A binder for this site on an HD domain-containing protein from Bacillota has to cover exposed hydrophobic side chains on several helices while accommodating the acidic and basic groups around them. Burying the former is favorable, but shielding a charge from water is costly unless it finds a partner. All structures and binding effects described here come from computation, and none from experiment.

The target sequence is: MNLYEKALIIAKEAHKGQKQKDKVTDYIEHPIYVASLVKSEEEKAVALLHDVLEDTKITIQSLRESGIPEKVIAAVEVLTKRPQSRYFDYIELVKTNHLARVVKIADLKHNSDLSRITNPTEKDYERTEKYRRAMSFLKDTEHVSFHAYEGSLKKGR

The starting design, a 65-residue minibinder with three helices, is: SEEEERALELLRRVFGNPRVVAAAVLDTSEALERGEISGEEARRAVAKIAAYTRLYYELLRRLRQ

Predicted starting complex, target first:
């Protein structure tokens, strides 16, 4: 069984019974769609698994015991946001891991598609703009400001 | 300070975990070998990983005394 098939089985079982915001669509359809937007087997595995540590009972150890490669597990760990973290602090960390970065860009492309939202509210537009800025930040390989946190530490303006 | 403590806890998840740091460096090397990123992009990515790792251990030293 290849890496994609292994990750898909794990993700399907982990998200069993979970629905998207419309309360009708199985949650697993989101990771599957994100996986279709990336190229390599490792990227697809990260995409399939990117929410399992956050939203399910799956553990790092169970992923390891299932034969998921350590670099896939590490990328999933990086992609797992803690509730207390500031959003752009989290995005900064994601940028430091190539697999996580690639998958998050695909995730944001899917989540920032306003045509998927029926009767979008002002909050939907604001969230989409935040996601578009995050995606632009992740795509910028030359001008990532390492000092964003240092500026904050120095009472940045 | 509170901001330094917040930064320490944020960086600990990734840069306080040698397994995650090693995976990030390996991923970058493999992406370079596959032609997905340039040599300059790879160098900048590894430099950032190193810089964040140094920042983590500097904050750890200062806040733990």
């Amino acid at each position: 069984m290849n890496l994609y098939e292994k990750a898909l089985i794990i993700a399907k079982e982990a998200h069993k019974g979970q629905k998207q915001k419309d309360k009708v669509t199985d949650y697993i359809e989101h990771p599957i769609y994100v996986a279709s937007l990336v190229k390599s087997e490792e990227e697809k595995a990260v995409a399939l698994l990117h929410d399992v540590l956050e939203d399910t009972k799956i553990t790092i150890q169970s992923l390891r015991e299932s034969g998921i490669p350590e670099k896939v597990i590490a990328a999933v760990e990086v992609l797992t946001k803690r509730p207390q973290s500031r959003y752009f602090d989290y995005i900064e960390l994601v940028k430091t891991n190539h697999l996580a970065r690639v998958v998050k860009i695909a995730d944001l492309k899917h989540n920032s598609d306003l045509s998927r939202i029926t009767n979008p509210t002002e909050k939907d537009y604001e969230r989409t703009e935040k996601y578009r800025r995050a995606m632009s930040f992740l795509k910028d390989t030359e001008h990532v400001s390492f000092h964003a946190y240092e500026g904050s530490l120095k009472k940045g303006r | 300070s509170e901001e330094e403590e917040r930064a320490l806890e944020l960086l600990r998840r990734v840069f306080g975990n040698p397994r995650v740091v090693a995976a990030a460096v390996l991923d970058t090397s493999e992406a370079l070998e596959r032609g997905e990123i340039s040599g300059e992009e790879a160098r900048r990515a590894v430099a950032k990983i190193a810089a964040y790792t140094r920042l983590y251990y500097e904050l750890l030293r200062r806040l733990r005394q």

The first variant is Leu10Phe + Leu11Asp, in the binder's first helix. Leu10 rests against the target's Asp89, Leu93 and Tyr149, while Leu11 only grazes Leu93. The pair is predicted to be severely damaging, and no reliable binding arrangement emerges. A rigid ring may crowd the site, or a carboxylate may sit badly beside a hydrophobic patch; the effects cannot be separated.

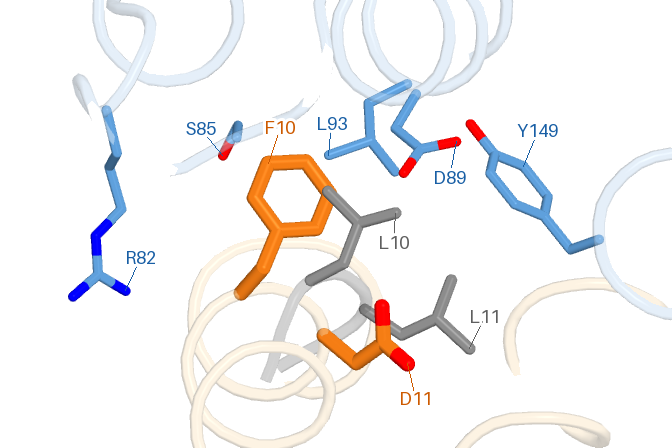
Leu10Phe + Leu11Asp overlaid on the earlier pose near target Asp89, Leu93 and Tyr149, with old side chains gray, new ones orange and target residues blue. These views use one predicted model apiece and draw its polar contacts as dashes; the text goes by what most predictions agree on, which may be fewer bonds.

Arg34Glu reverses a charge in the second helix, where the arginine has no persistent partner on the target. It scores below the starting design. The glutamate finds no partner either, so direct contacts offer no explanation, although longer-range repulsion from the target's Glu42 is possible.

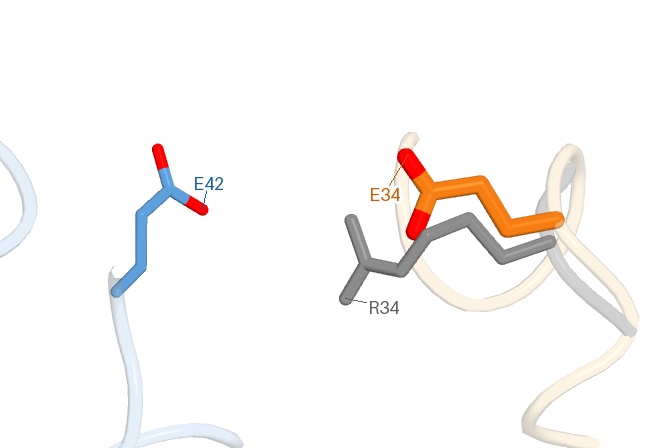
Arg34Glu, with target Glu42.

Glu9Asp shortens a first-helix side chain that makes no lasting target contact. The prediction is essentially unchanged. The aspartate just brushes the target's Arg82, and keeping the same charge at this peripheral position probably disturbs little. The starting sequence remains the working design.

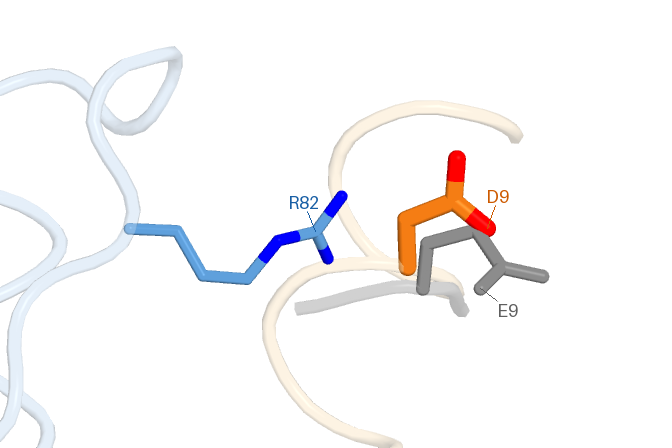
Glu9Asp, with target Arg82.

Arg13Lys + Tyr52Ile alters the first and third helices. Arg13 hydrogen-bonds to the backbone of target Thr80 and lies along the similarly charged Arg82; Tyr52 hydrogen-bonds to Glu92 and touches Thr96 and Phe146. The combination is predicted to be tolerated, without a gain worth keeping. Lysine preserves the backbone bond, while isoleucine retains only Phe146, which the binder's Leu11 now also reaches. The bond to Glu92 appears dispensable in this setting.

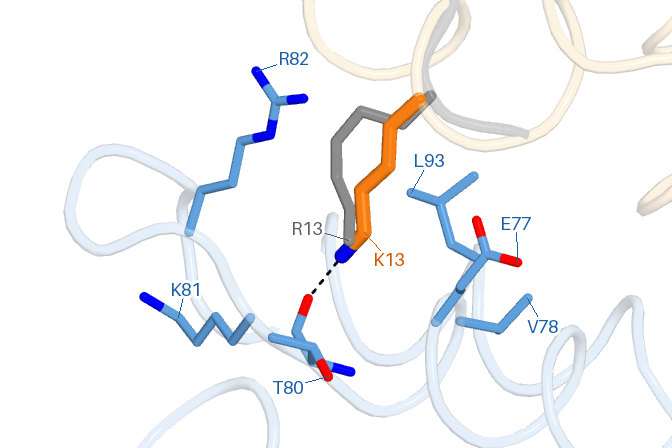
Arg13Lys, with target Val78, Thr80 and Arg82.

Next comes Arg19Lys + Glu36Leu. Arg19, in the second helix, forms salt bridges with the target's Glu70 and Glu77, close to Arg64. Glu36, in a loop, hydrogen-bonds to target His98 near Glu43. This variant comes out far behind in the prediction, with no dependable pose. Lysine may be unable to span the glutamates as a broad guanidinium group can, but leucine also gives up a hydrogen bond, and either loss could matter.

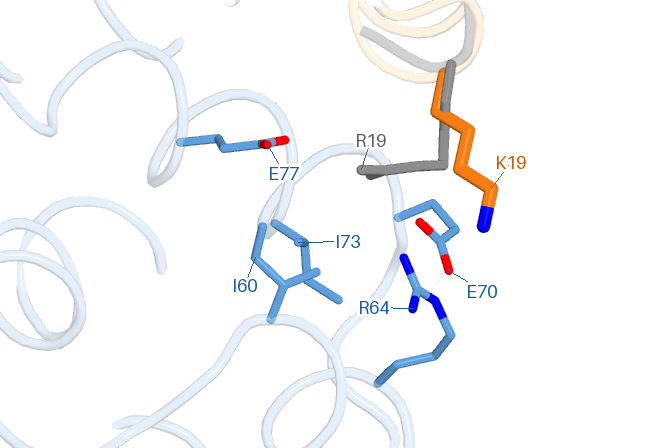
Arg19Lys, with target Arg64, Glu70 and Glu77.

Val14Ile + Val20Leu enlarges a hydrophobic residue in each of the first two helices. Val14 sits against the target's Val78 and Leu93, and Val20 only skims Ala74, Glu77 and Val78. Together they are expected to enhance affinity, and this becomes the working design. Ile14 keeps the same partners, while Leu20 settles firmly against Ala74 and Glu77. The extra carbon plausibly fills spare room, though neither replacement can be credited alone.

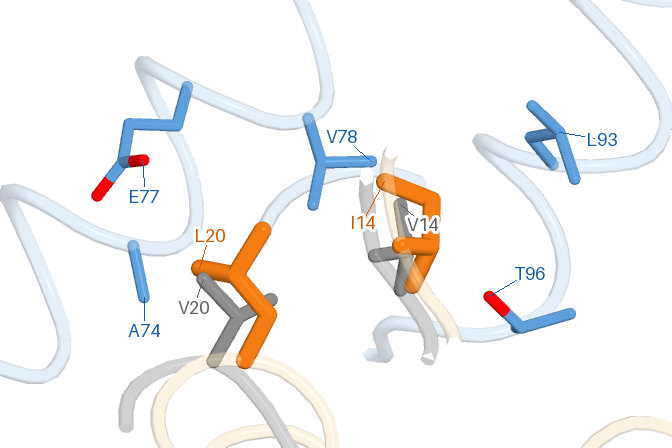
Val14Ile + Val20Leu, with target Ala74, Glu77, Val78 and Leu93.

In Ile14Lys + Asp27Gln, the isoleucine being replaced covers target Val78 and Leu93, and the second-helix aspartate pairs with Lys71 while touching Leu99. The variant scores far below the working design and cannot be placed on the target with confidence. It would put a charge against hydrophobic residues and also remove a salt bridge, each a plausible cause.

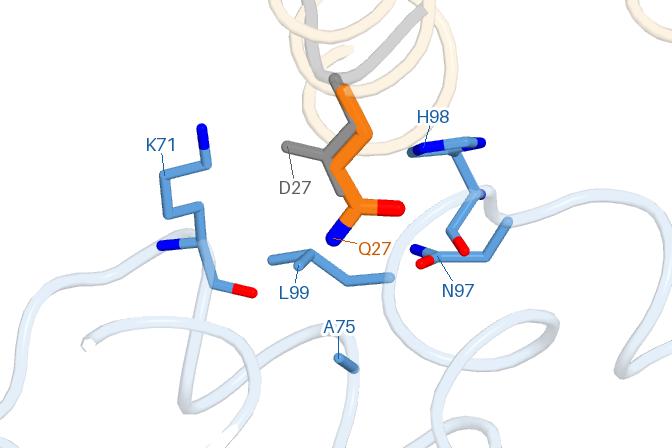
Ile14Lys + Asp27Gln overlaid on the earlier pose, showing position 27 with target Lys71, His98 and Leu99.

Arg13Lys now appears alone, replacing the arginine that binds the backbone of target Thr80 beside Arg82. Predicted binding holds about level, and the arginine stays. Lysine donates hydrogen bonds to the backbone of both Val78 and Thr80, while the binder's Lys48 loses touch with Val144. Either long, basic side chain seems able to serve these backbone carbonyls.

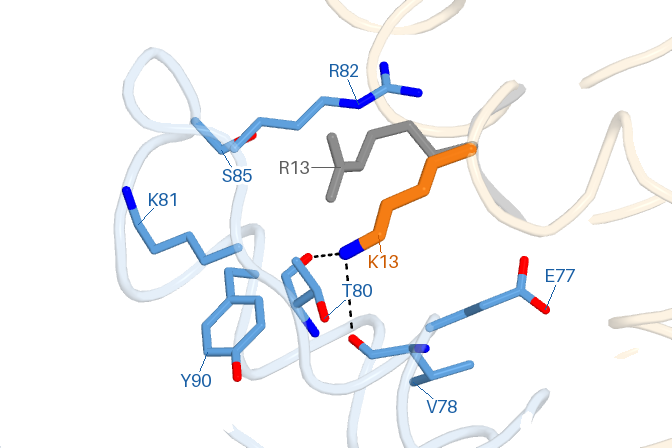
Arg13Lys, with target Val78, Thr80 and Arg82.

Glu41Asn changes a third-helix residue that lies against the target's Thr141 and hydrogen-bonds to it. It is expected to hurt substantially. Yet asparagine keeps both interactions, and the binder's Asp27 even gains hydrogen bonds to the backbone of target His98 and Leu99. The contacts do not account for the drop; the missing negative charge or asparagine's poorer helix propensity might.

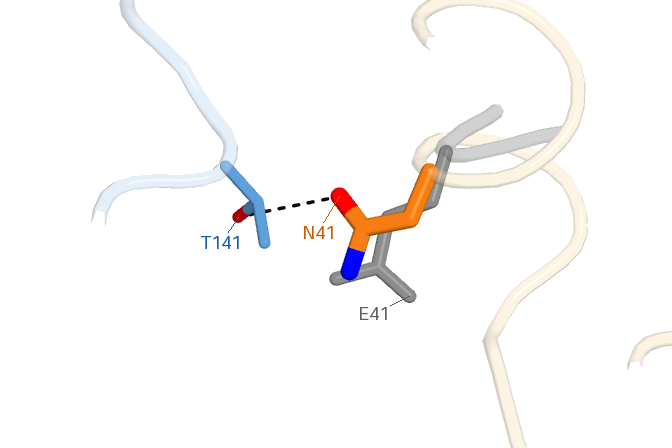
Glu41Asn, with target Thr141.

Glu36Lys reverses the charge of the loop residue that bonds to target His98 and sits near the acidic Glu43. The replacement is predicted to be tolerated, no more, and is not adopted. Lys36 trades the histidine for a salt bridge with Glu43, and the binder's Arg34 pairs with Glu42. These gains may simply offset the lost bond.

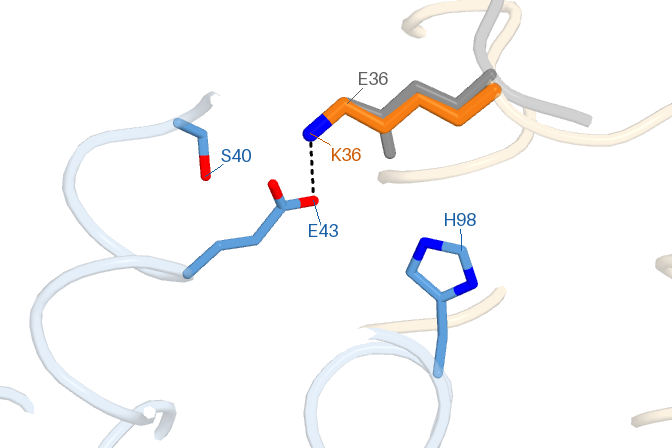
Glu36Lys, with target Glu43 and His98.

Arg19Gln + Arg34Phe removes two positive charges from the second helix. Arg19 bridges the target's Glu70 and Glu77, whereas Arg34 is merely near Lys71. The pair is predicted to be highly damaging, leaving no credible pose. Neutral glutamine cannot form those salt bridges, which is the likelier cause, although an exposed phenylalanine may contribute.

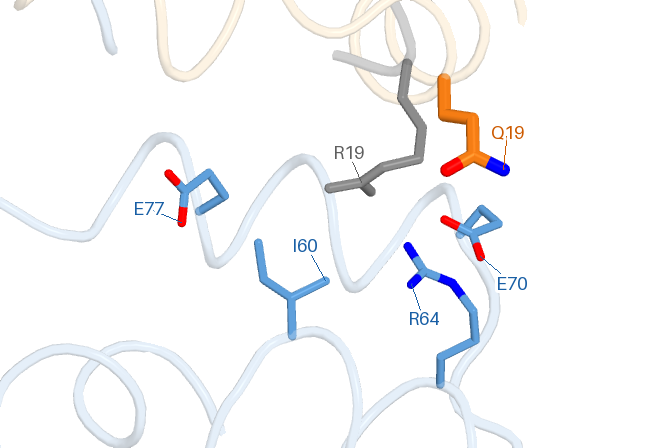
Arg19Gln, with target Arg64, Glu70 and Glu77.

Leu11Tyr + Arg19Lys replaces the leucine at the edge of target Leu93 and the arginine paired with Glu70 and Glu77. It falls well below the working design in the prediction. The binder shifts: Tyr11 presses on Leu93, Ile14 loses that contact, and the binder's Arg13 takes over Glu77. Lys19 is left near the target's Arg64 with no salt bridge. This suggests that positive charge alone is insufficient at position 19, though the bulky tyrosine could also drive the movement.

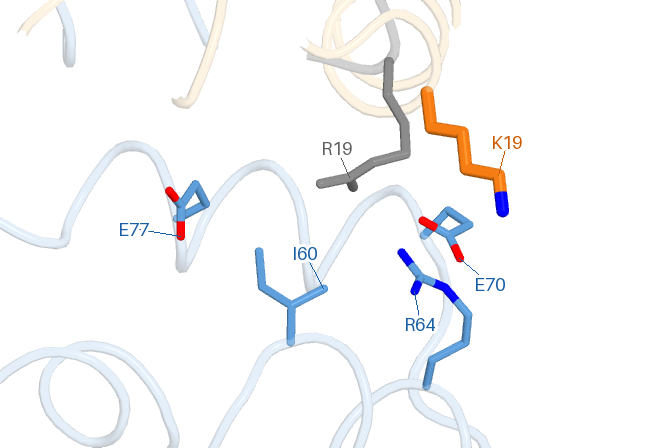
Arg19Lys, with target Arg64, Glu70 and Glu77.

Ile14Val + Asp27Phe shrinks the residue over target Val78 and Leu93 and puts a ring in place of the aspartate that meets Lys71 and Leu99. A large reduction in affinity is predicted. The binder adopts a different pose, in which neither new residue holds a target contact. Since valine supported the original pose in the starting design, suspicion falls on the phenylalanine, which is bulky and cannot form a salt bridge.

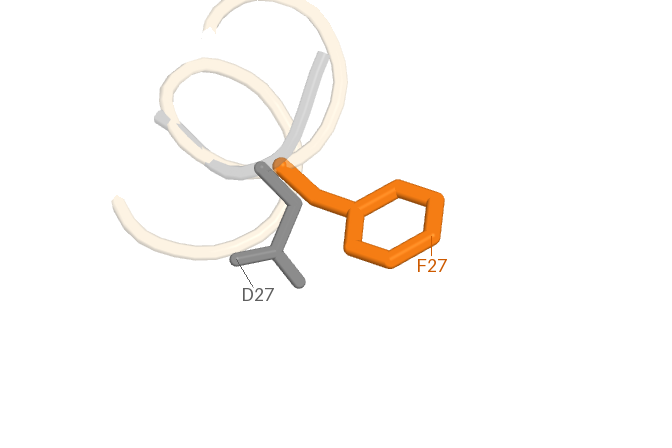
Asp27Phe, with the old binder overlaid on the new pose and no target residue near enough to draw.

Tyr52Arg replaces the ring that, in the working design, lies against target Thr96 and Phe146. It comes out far behind, and the prediction yields no trustworthy complex. Isoleucine was accommodated here alongside Arg13Lys, so the trouble is probably a long, charged side chain where a largely nonpolar one fits, even with the target's Glu92 nearby.

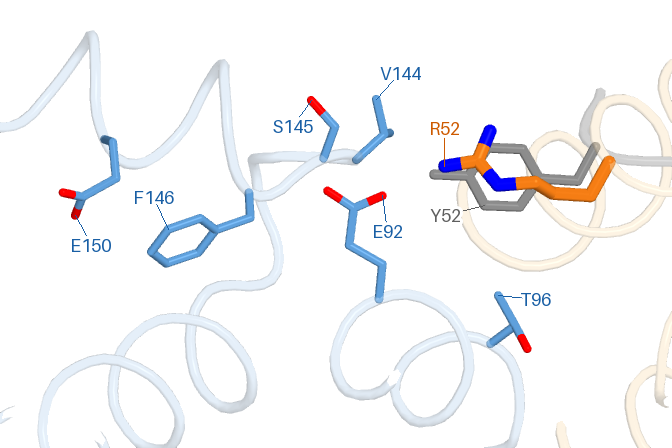
Tyr52Arg, with target Glu92, Thr96 and Phe146.

Leu10Met swaps the branched side chain against target Asp89, Leu93 and Tyr149 for an unbranched one. This is predicted to be advantageous and is carried into the working design. Met10 keeps Asp89 and Leu93 but leaves Tyr149. Elsewhere, the binder's Glu41 gains a salt bridge with Arg101, while Asp27 and Lys48 release the target's Leu99 and Val144, respectively. Flexible methionine may let the whole binder seat a little differently, since its own contacts show no obvious gain.

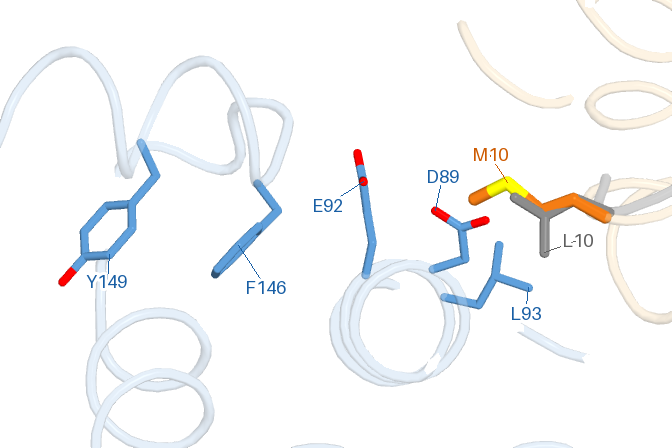
Leu10Met, with target Asp89, Leu93 and Tyr149.

Lys48Leu makes a third-helix position hydrophobic where the lysine now leans on target His143. It is expected to hurt, so lysine is retained. Leucine touches the target's Lys95, Thr96 and Val144, and the binder's Asp27 regains Leu99, but the bridge from Glu41 to Arg101 disappears. The new packing may draw this helix away from a better position.

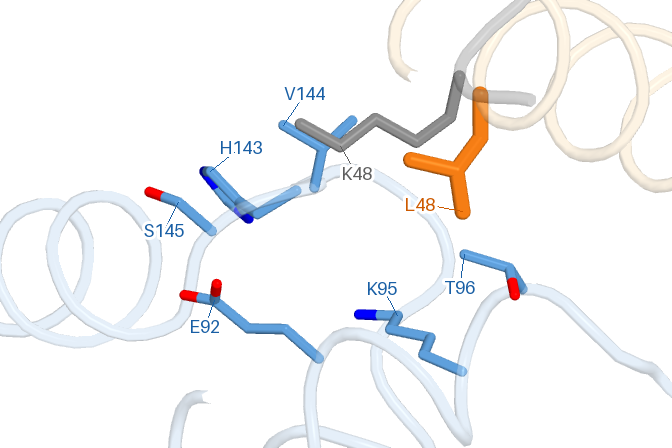
Lys48Leu, with target Lys95, Thr96, His143 and Val144.

Glu30Asp + Leu55Arg shortens a second-helix acid that pairs with target Lys71 near Glu42, and charges a third-helix position with no regular target contact. The variant scores below the working design. Asp30 still reaches Lys71, and Arg55 finds no partner. The binder's Glu41 exchanges its salt bridge with Arg101 for a hydrogen bond to Thr141, which may contribute to the decline, but neither replacement can be singled out.

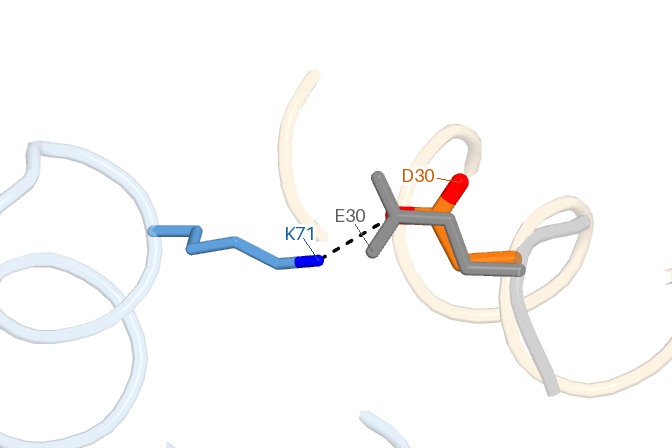
Glu30Asp, with target Lys71.

The best design overall carries Leu10Met + Val14Ile + Val20Leu. It scores far above the start, with a confidently predicted interface.

Its sequence is: SEEEERALEMLRRIFGNPRLVAAAVLDTSEALERGEISGEEARRAVAKIAAYTRLYYELLRRLRQ

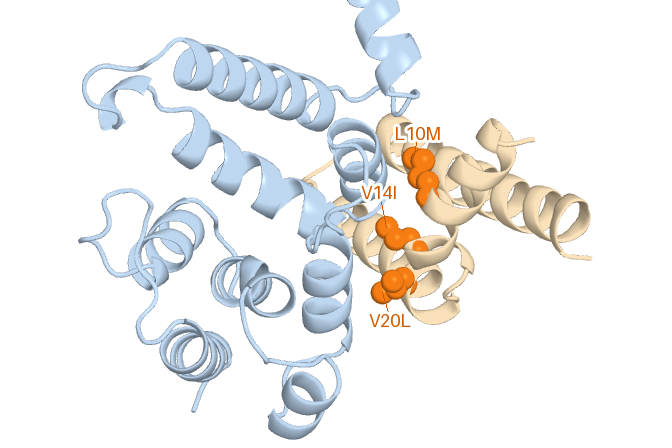
The final complex, with the target pale blue, the binder pale orange and side chains that differ from the start as orange spheres.

The predictions favor a hydrophobic center with modest, well-fitted side chains. The binder's Met10, Ile14 and Phe15 gather around target Leu93, Ile14 also covers Val78, and Leu20 lies against Ala74 and Glu77. Position 52 suits a largely nonpolar residue, with tyrosine reaching the target's Glu92 and Thr96. Variants that put charges at binder positions 11, 14 or 52, or rings at 10, 11 or 27, all fare badly in the models, although only Tyr52Arg was tested alone.

Around that center, the predictions favor specific polar partners: arginine at binder position 19 for target Glu70 and Glu77, acids at 27 and 30 for Lys71, and glutamate at 41 for Arg101 and the loop around Thr141. The case for 19, 27 and 30 rests on contacts and paired replacements. Lysine is preferred to leucine at 48, and glutamate is best avoided at 34. There is more freedom at 13, where arginine or lysine can bond to the target backbone, at 36, which accepts either charge, and at 9, where either acid serves. Added contacts are not expected to help if they come at the expense of the salt bridges that appear to hold the binder in place.